Designing a minibinder against a phage head-tail adaptor

The target, a phage head-tail adaptor from Aneurinibacillus: MAEGTVIQPRYLDVIRDAADAAVAKSLVTINGEQKEFPIYRTLVDGYKIRKYIYIQNDTGHITNAVLLDHTGNQLAIKTHNVQKGTDGFVICFELEIKLEVK

The starting binder, 68 residues long: DEELAARFGYSVDEWRLQEALYRRLRREGPSDAERIRDLVLEEMRKLGEDTFDFGRFRRFRRIYRRLQ

Computed backbone of the complex, before any changes:
């Protein structure tokens, strides 16, 4: 039986909560222009975090979405290729918190 | 479901999401736009979907537009 560093649940809880708190807003590229959107909803299920962005009135070609921290640093980036009409559109970032011991 | 999804220009995942939403709406009935959005987010979570376009599914679009 191998002995070694064992990550306790409390450590993952701390990291998950910090990862959740780090996300302030999003940038979505529509028609080649970046626009800021607030985080519409957050769903947390254990160590999975889903950050939802809701785009209501903008129309056009969505090519990129980025999560930003409170100082404007990029936290996560996703590519899209979607032509949005006049109806609402949802983008979701799903983040899973894992810690690996070397 | 693969054959039907392809016939209407949907991926299998889009078809599954549409069916789940209609089942949920039949069961609960629409109440307001915010509730419908929350239903969409939950179904997206269950199926692992990253995007949803409220204009993608004709019948769903009609219901949602009426509530906004």
């Amino acid at each position: 039986m191998a002995e070694g560093t064992v990550i306790q649940p409390r450590y993952l809880d701390v990291i998950r909560d910090a990862a959740d708190a780090a996300v302030a807003k999003s940038l979505v590229t529509i028609n080649g222009e970046q626009k800021e959107f607030p985080i519409y909803r957050t769903l947390v299920d254990g160590y999975k975090i889903r950050k939802y962005i809701y785009i209501q009135n903008d129309t056009g070609h969505i090519t990129n979405a980025v999560l930003l921290d409170h100082t404007g640093n990029q936290l996560a980036i996703k590519t899209h290729n979607v032509q949005k009409g006049t109806d609402g559109f949802v983008i979701c970032f799903e983040l899973e918190i894992k810690l690996e011991v070397k | 479901d693969e054959e039907l999804a392809a016939r209407f220009g949907y991926s299998v995942d889009e078809w599954r999401l549409q069916e789940a939403l209609y089942r949920r709406l039949r069961r609960e009935g629409p109440s307001d736009a915010e509730r419908i959005r929350d239903l969409v987010l939950e179904e997206m979570r269950k199926l692992g979907e990253d995007t949803f376009d409220f204009g993608r599914f004709r019948r769903f679009r009609r219901i949602y537009r009426r509530l906004q």

The site is a stretch of target strands and neighboring loops. The binder's third helix lies across target Y40, R41 and Y52, its short strand pairs with the target backbone at V90, and its fourth helix reaches target Y54 and the loop carrying D87 and G88. Each effect below rests on a model's assessment of the interface, so structures and outcomes alike are computed, not measured.

Every variant is made from the baseline, the best design so far, and compared with it. Swaps always refer to binder residues.

1. With M44→I, F52→V and D53→T, computed binding goes down sharply. In the baseline, binder M44 rests on target Y52 and V90, while binder F52 pairs with the V90 backbone and D53 lies against target F89. The model cannot place this variant reliably, so the cause is unclear.

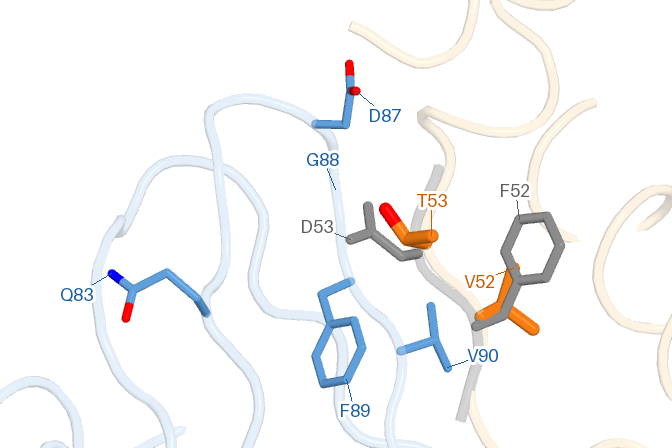
F52→V and D53→T near target F89 and V90, with old side chains gray, new ones orange and target residues blue. Here and below, any dashes link polar atoms that lie close in one sampled model; the discussion ignores those that don't recur across predictions.

2. The variant R37→A, F52→I, Y64→V scores far below the baseline. Alanine still touches target Y40 but gives up arginine's hydrogen bond to it and its packing against target Y54. Valine loses the hydrogen bond to target Y54, while isoleucine preserves the strand pairing. The lost tyrosine contacts are plausible culprits, though no swap is isolated.

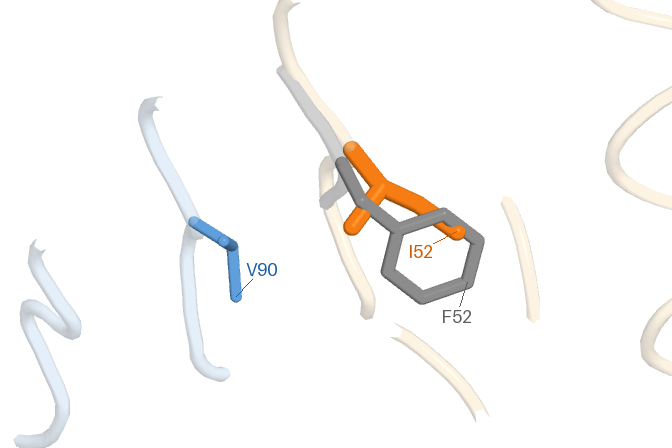
F52→I beside target V90.

3. F54→W alone is strongly disfavored by the calculation. Tryptophan keeps the backbone hydrogen bond to target G88 but trades packing against target Y54 for contact with D87, and binder R37 loses its hydrogen bond to target Y40. The larger ring probably fits poorly here.

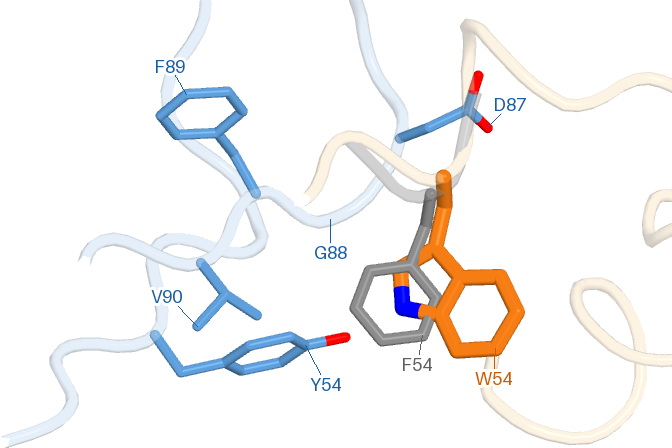
F54→W among target Y54, D87 and G88.

4. R61→Q makes computed binding go up, and this variant becomes the baseline. Arginine lay against target D87, whereas glutamine has no lasting target contact. The salt bridge to D87 passes from binder R65 to R58, and hydrogen bonds to target R50 and Y54 disappear. Thinning a cluster of positive charges may help the fourth helix settle, but the contacts alone do not explain the gain.

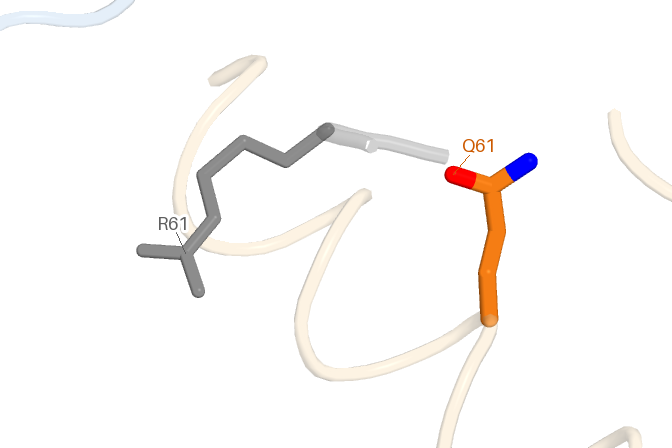
R61→Q, with the old binder laid onto the new pose and no target residue near enough to draw.

5. Carrying D38→R, D53→E and F54→Y, the binder is much less likely to bind, by the model. No dependable pose emerges. Binder D38 had formed a salt bridge with target R41, so arginine could turn attraction into repulsion, but the swaps facing target F89 and Y54 may also contribute.

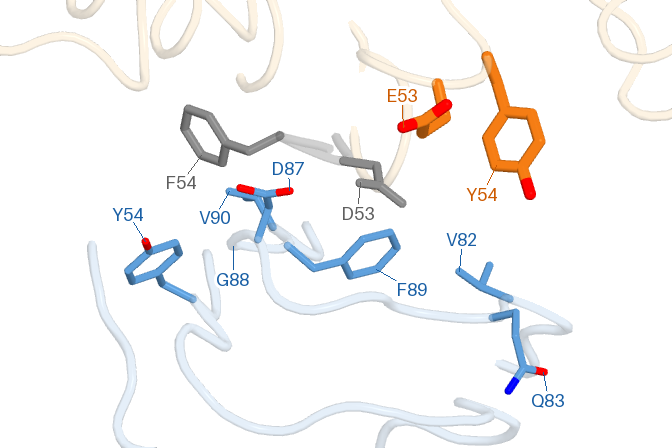
F54→Y and D53→E, laid onto the earlier design's pose, near target Y54, G88 and F89.

6. Together, L21→V, L41→I and R58→K score above the baseline, and all three are carried forward. Binder position 21, in the second helix, has no regular target contact before or after. Isoleucine keeps leucine's packing against target Y40, R41 and Y52 but loses the V90 contact and a backbone hydrogen bond to Y52. Lysine retains the salt bridge to target D87 and adds packing there. No single swap can be given the credit.

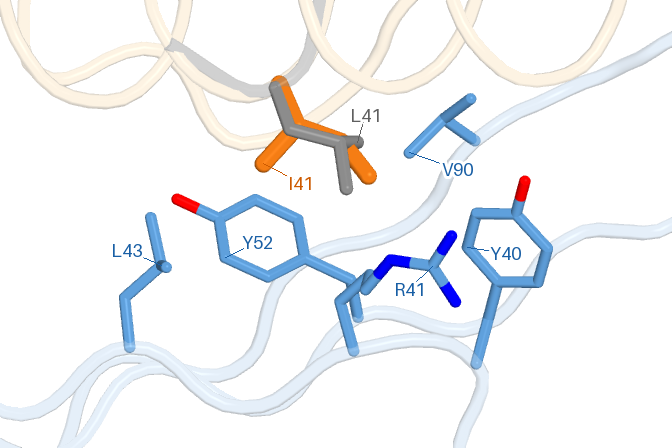
L41→I among target Y40, R41, Y52 and V90.

7. Computed binding goes down with E34→S, E49→Q and F54→W. Serine gives up the salt bridge to target R41, and binder position 49 only grazes target C92 either way. Tryptophan again leaves target Y54 for D87. The lost charge pair and the bulkier ring could each be responsible.

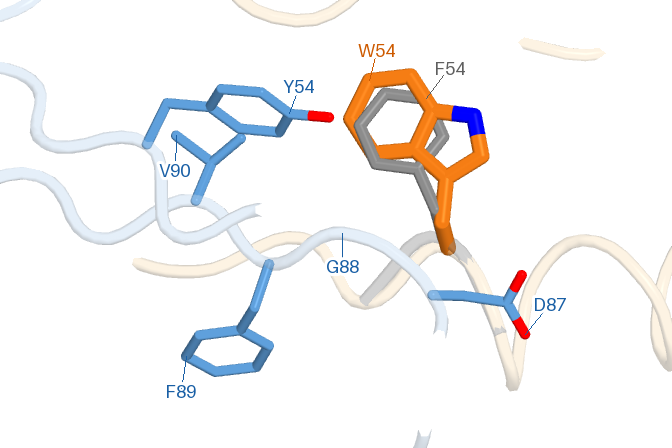
F54→W near target Y54, D87 and G88.

8. F52→W scores about level with the baseline, which stays in place. This strand residue keeps its backbone pairing with target V90 and adds packing against it, while binder R45 gains a salt bridge to target D45. Backbone pairing does not require a particular side chain, which may explain the tolerance.

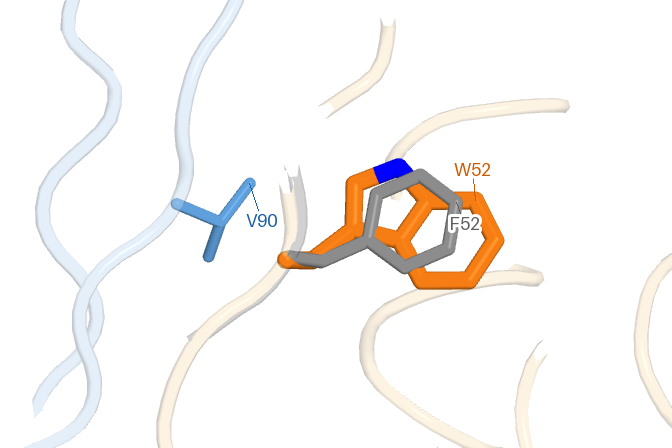
F52→W beside target V90.

9. The calculation heavily disfavors R37→Y, M44→V and R45→V. Tyrosine still lies against target Y40 and Y54, but its hydrogen bond goes to Y54 instead of Y40. Binder V44 no longer reaches target Y52 or V90, and V45 exchanges target L43 for Y52 while staying against R50. Short, branched valines probably lack the reach, and they also suit a helix poorly.

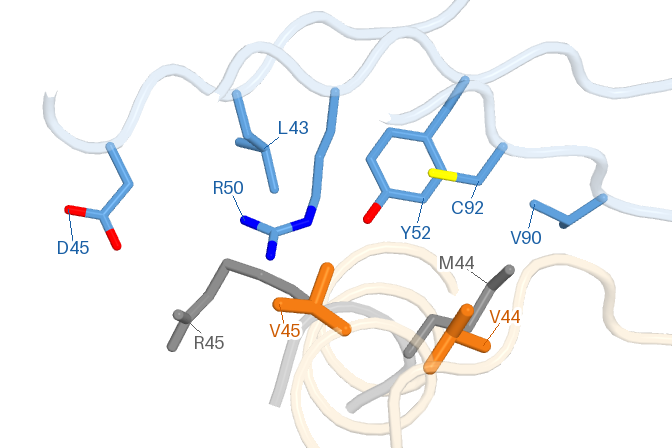
R45→V and M44→V near target L43, R50, Y52 and V90.

10. With I41→Y, the binder is less likely to bind, by the model. Tyrosine keeps isoleucine's contacts and restores both the packing against target V90 and the backbone hydrogen bond to target Y52. These additions do not explain the decline, though a large polar ring may sit less comfortably mid-interface than a compact aliphatic group.

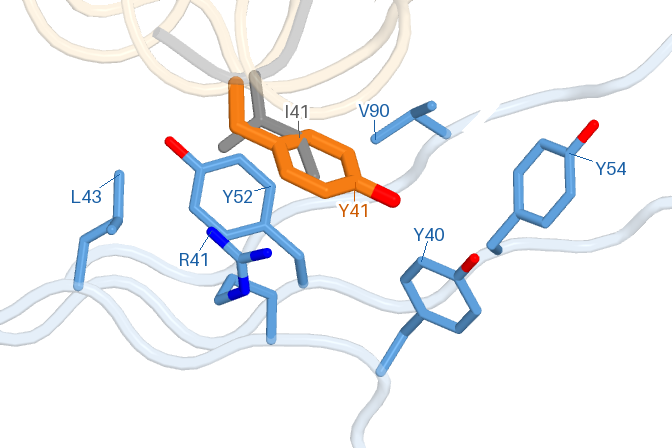
I41→Y among target Y40, R41, Y52 and V90.

11. Combining I41→F, D53→W and G55→H sends computed binding far down. The old residues lay against target Y40, R41 and Y52, rested on F89, and brushed the D87 loop, respectively. Three new rings may crowd the interface, but without a trustworthy pose that remains a guess.

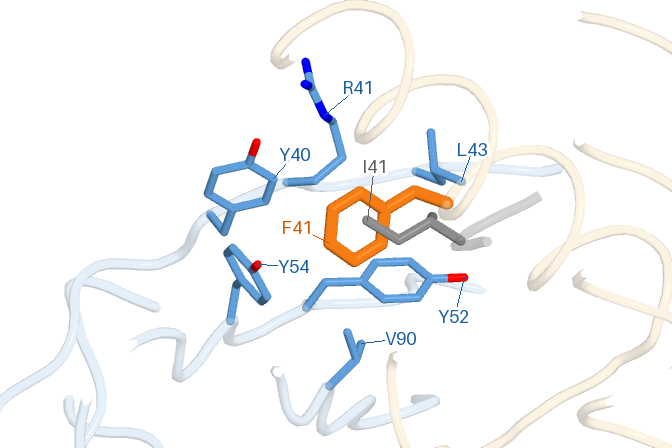
I41→F near target Y40, R41 and Y52.

12. R45→Y, F52→I and D53→L together score far below the baseline. Tyrosine hydrogen-bonds to target D45 and stays against R50 but leaves L43. The strand keeps its contacts with target V90 and F89. Elsewhere, binder M44 loses target Y52, and binder K58 stops packing against target D87. Other contacts form, so the size of the drop has no clear explanation.

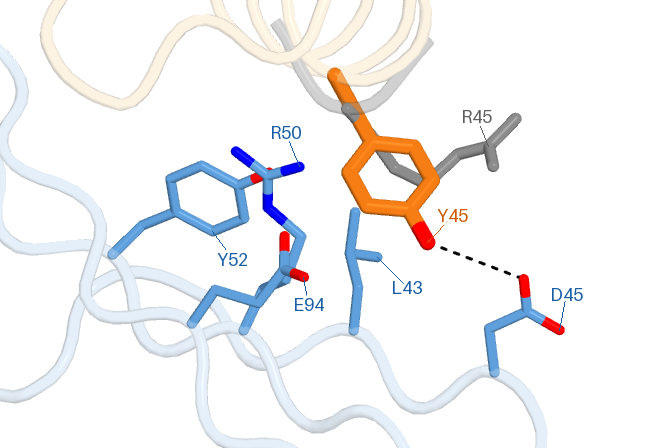
R45→Y near target L43, D45 and R50.

13. The set I41→N, M44→F, R45→K is strongly disfavored by the calculation. Asparagine touches target Y52 but abandons Y40 and R41, and binder E34 loses its salt bridge to target R41. Phenylalanine extends methionine's contacts to target C92, and lysine forms a salt bridge with target D45. A small polar residue replacing central hydrophobic packing is a likely, though unproven, cause.

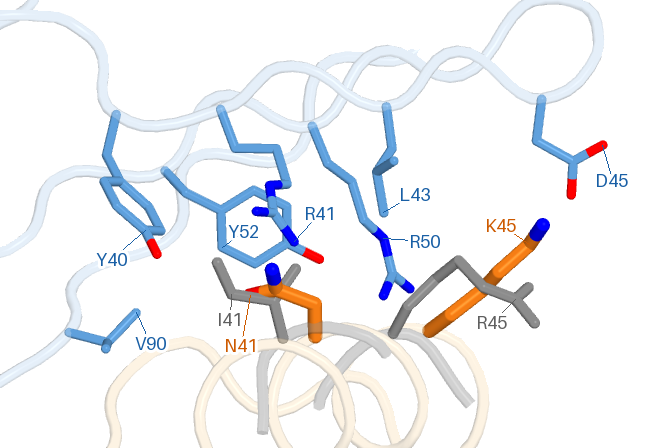
I41→N and R45→K near target Y40, R41, D45 and Y52.

14. On its own, R37→I makes the binder much less likely to bind, by the model. Isoleucine still rests on target Y40 and Y54 but cannot hydrogen-bond to Y40 through its side chain. Binder F54 also loses target Y54, and binder K58 loses target D87. Every replacement for binder R37 so far forfeits the Y40 bond, suggesting that packing alone is not enough.

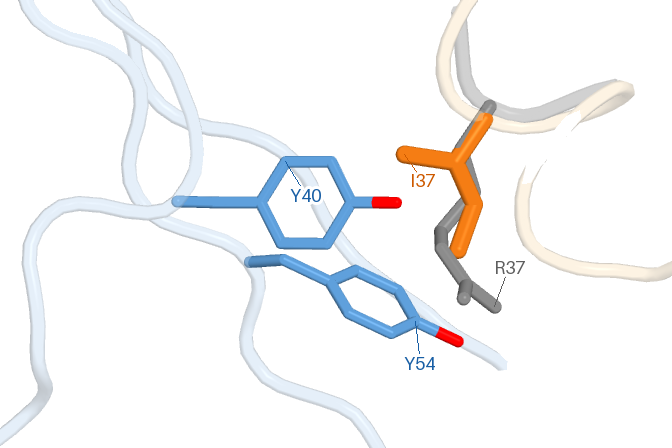
R37→I beside target Y40 and Y54.

15. R45→K leaves computed binding essentially unchanged, so the baseline stands. Like arginine, lysine lies against target R50 despite their shared positive charge. The contact with target L43 goes, as does binder M44's with target Y52, so neither appears essential. This tolerance also suggests that the other swaps drove the drop in variant 13.

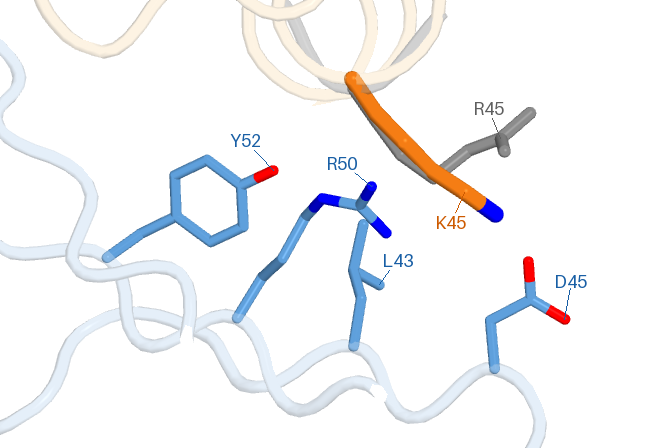
R45→K near target L43, D45 and R50.

16. G55→S scores below the baseline. Glycine only skimmed target D87 and G88, whereas serine presses against target G85 and hydrogen-bonds to the backbone of T86 and D87. Binder K58 meanwhile loses its salt bridge and packing with target D87. Even a small side chain here may disturb how the fourth helix meets the loop.

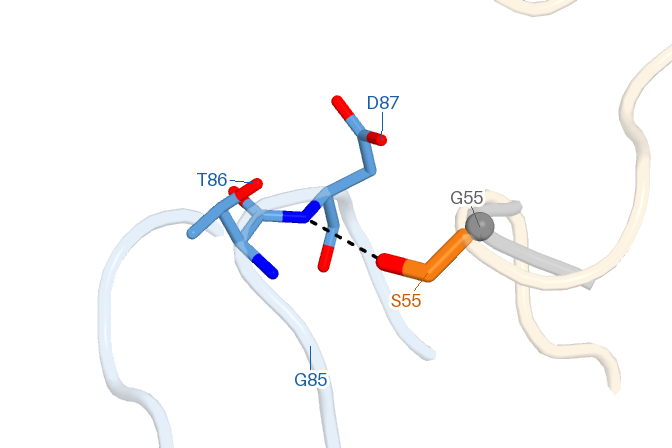
G55→S beside target G85, T86 and D87.

The best design overall is variant 6, which carries L21→V, L41→I, R58→K and R61→Q. It scores far above the start, and its predicted interface is confident.

Its sequence: DEELAARFGYSVDEWRLQEAVYRRLRREGPSDAERIRDLVIEEMRKLGEDTFDFGRFKRFQRIYRRLQ

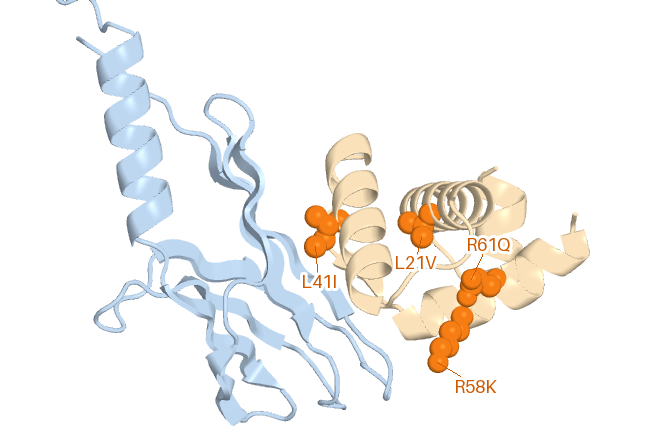
The whole final complex, with the target pale blue, the binder pale orange and side chains that differ from the start as orange spheres.

The predictions favor a third helix with arginine at binder position 37, hydrogen-bonding to target Y40, and a compact hydrophobic residue at 41, against target Y40, R41 and Y52. The best design also keeps acidic E34 and D38 facing target R41, and M44 over target Y52 and V90, though these are changed only alongside other swaps. Binder position 45 accepts arginine or lysine.

Along the target's edge strand, the modelled interface uses backbone pairing from binder D50 to target C92, F52 to V90, and F54 to G88, with D50 also bridging to target K78. Binder position 52 tolerates either phenylalanine or tryptophan. In the fourth helix, the calculation prefers phenylalanine at 54, glycine at 55 and glutamine over arginine at 61, with a positive residue at 58 meeting target D87.

The predictions argue against removing binder R37, enlarging F54 or G55, and placing rings or polar groups at binder position 41. Every variant that changes binder D53 also fares badly, though none changes it alone. Added contacts are no guide by themselves, since several variants gain them while computed binding falls.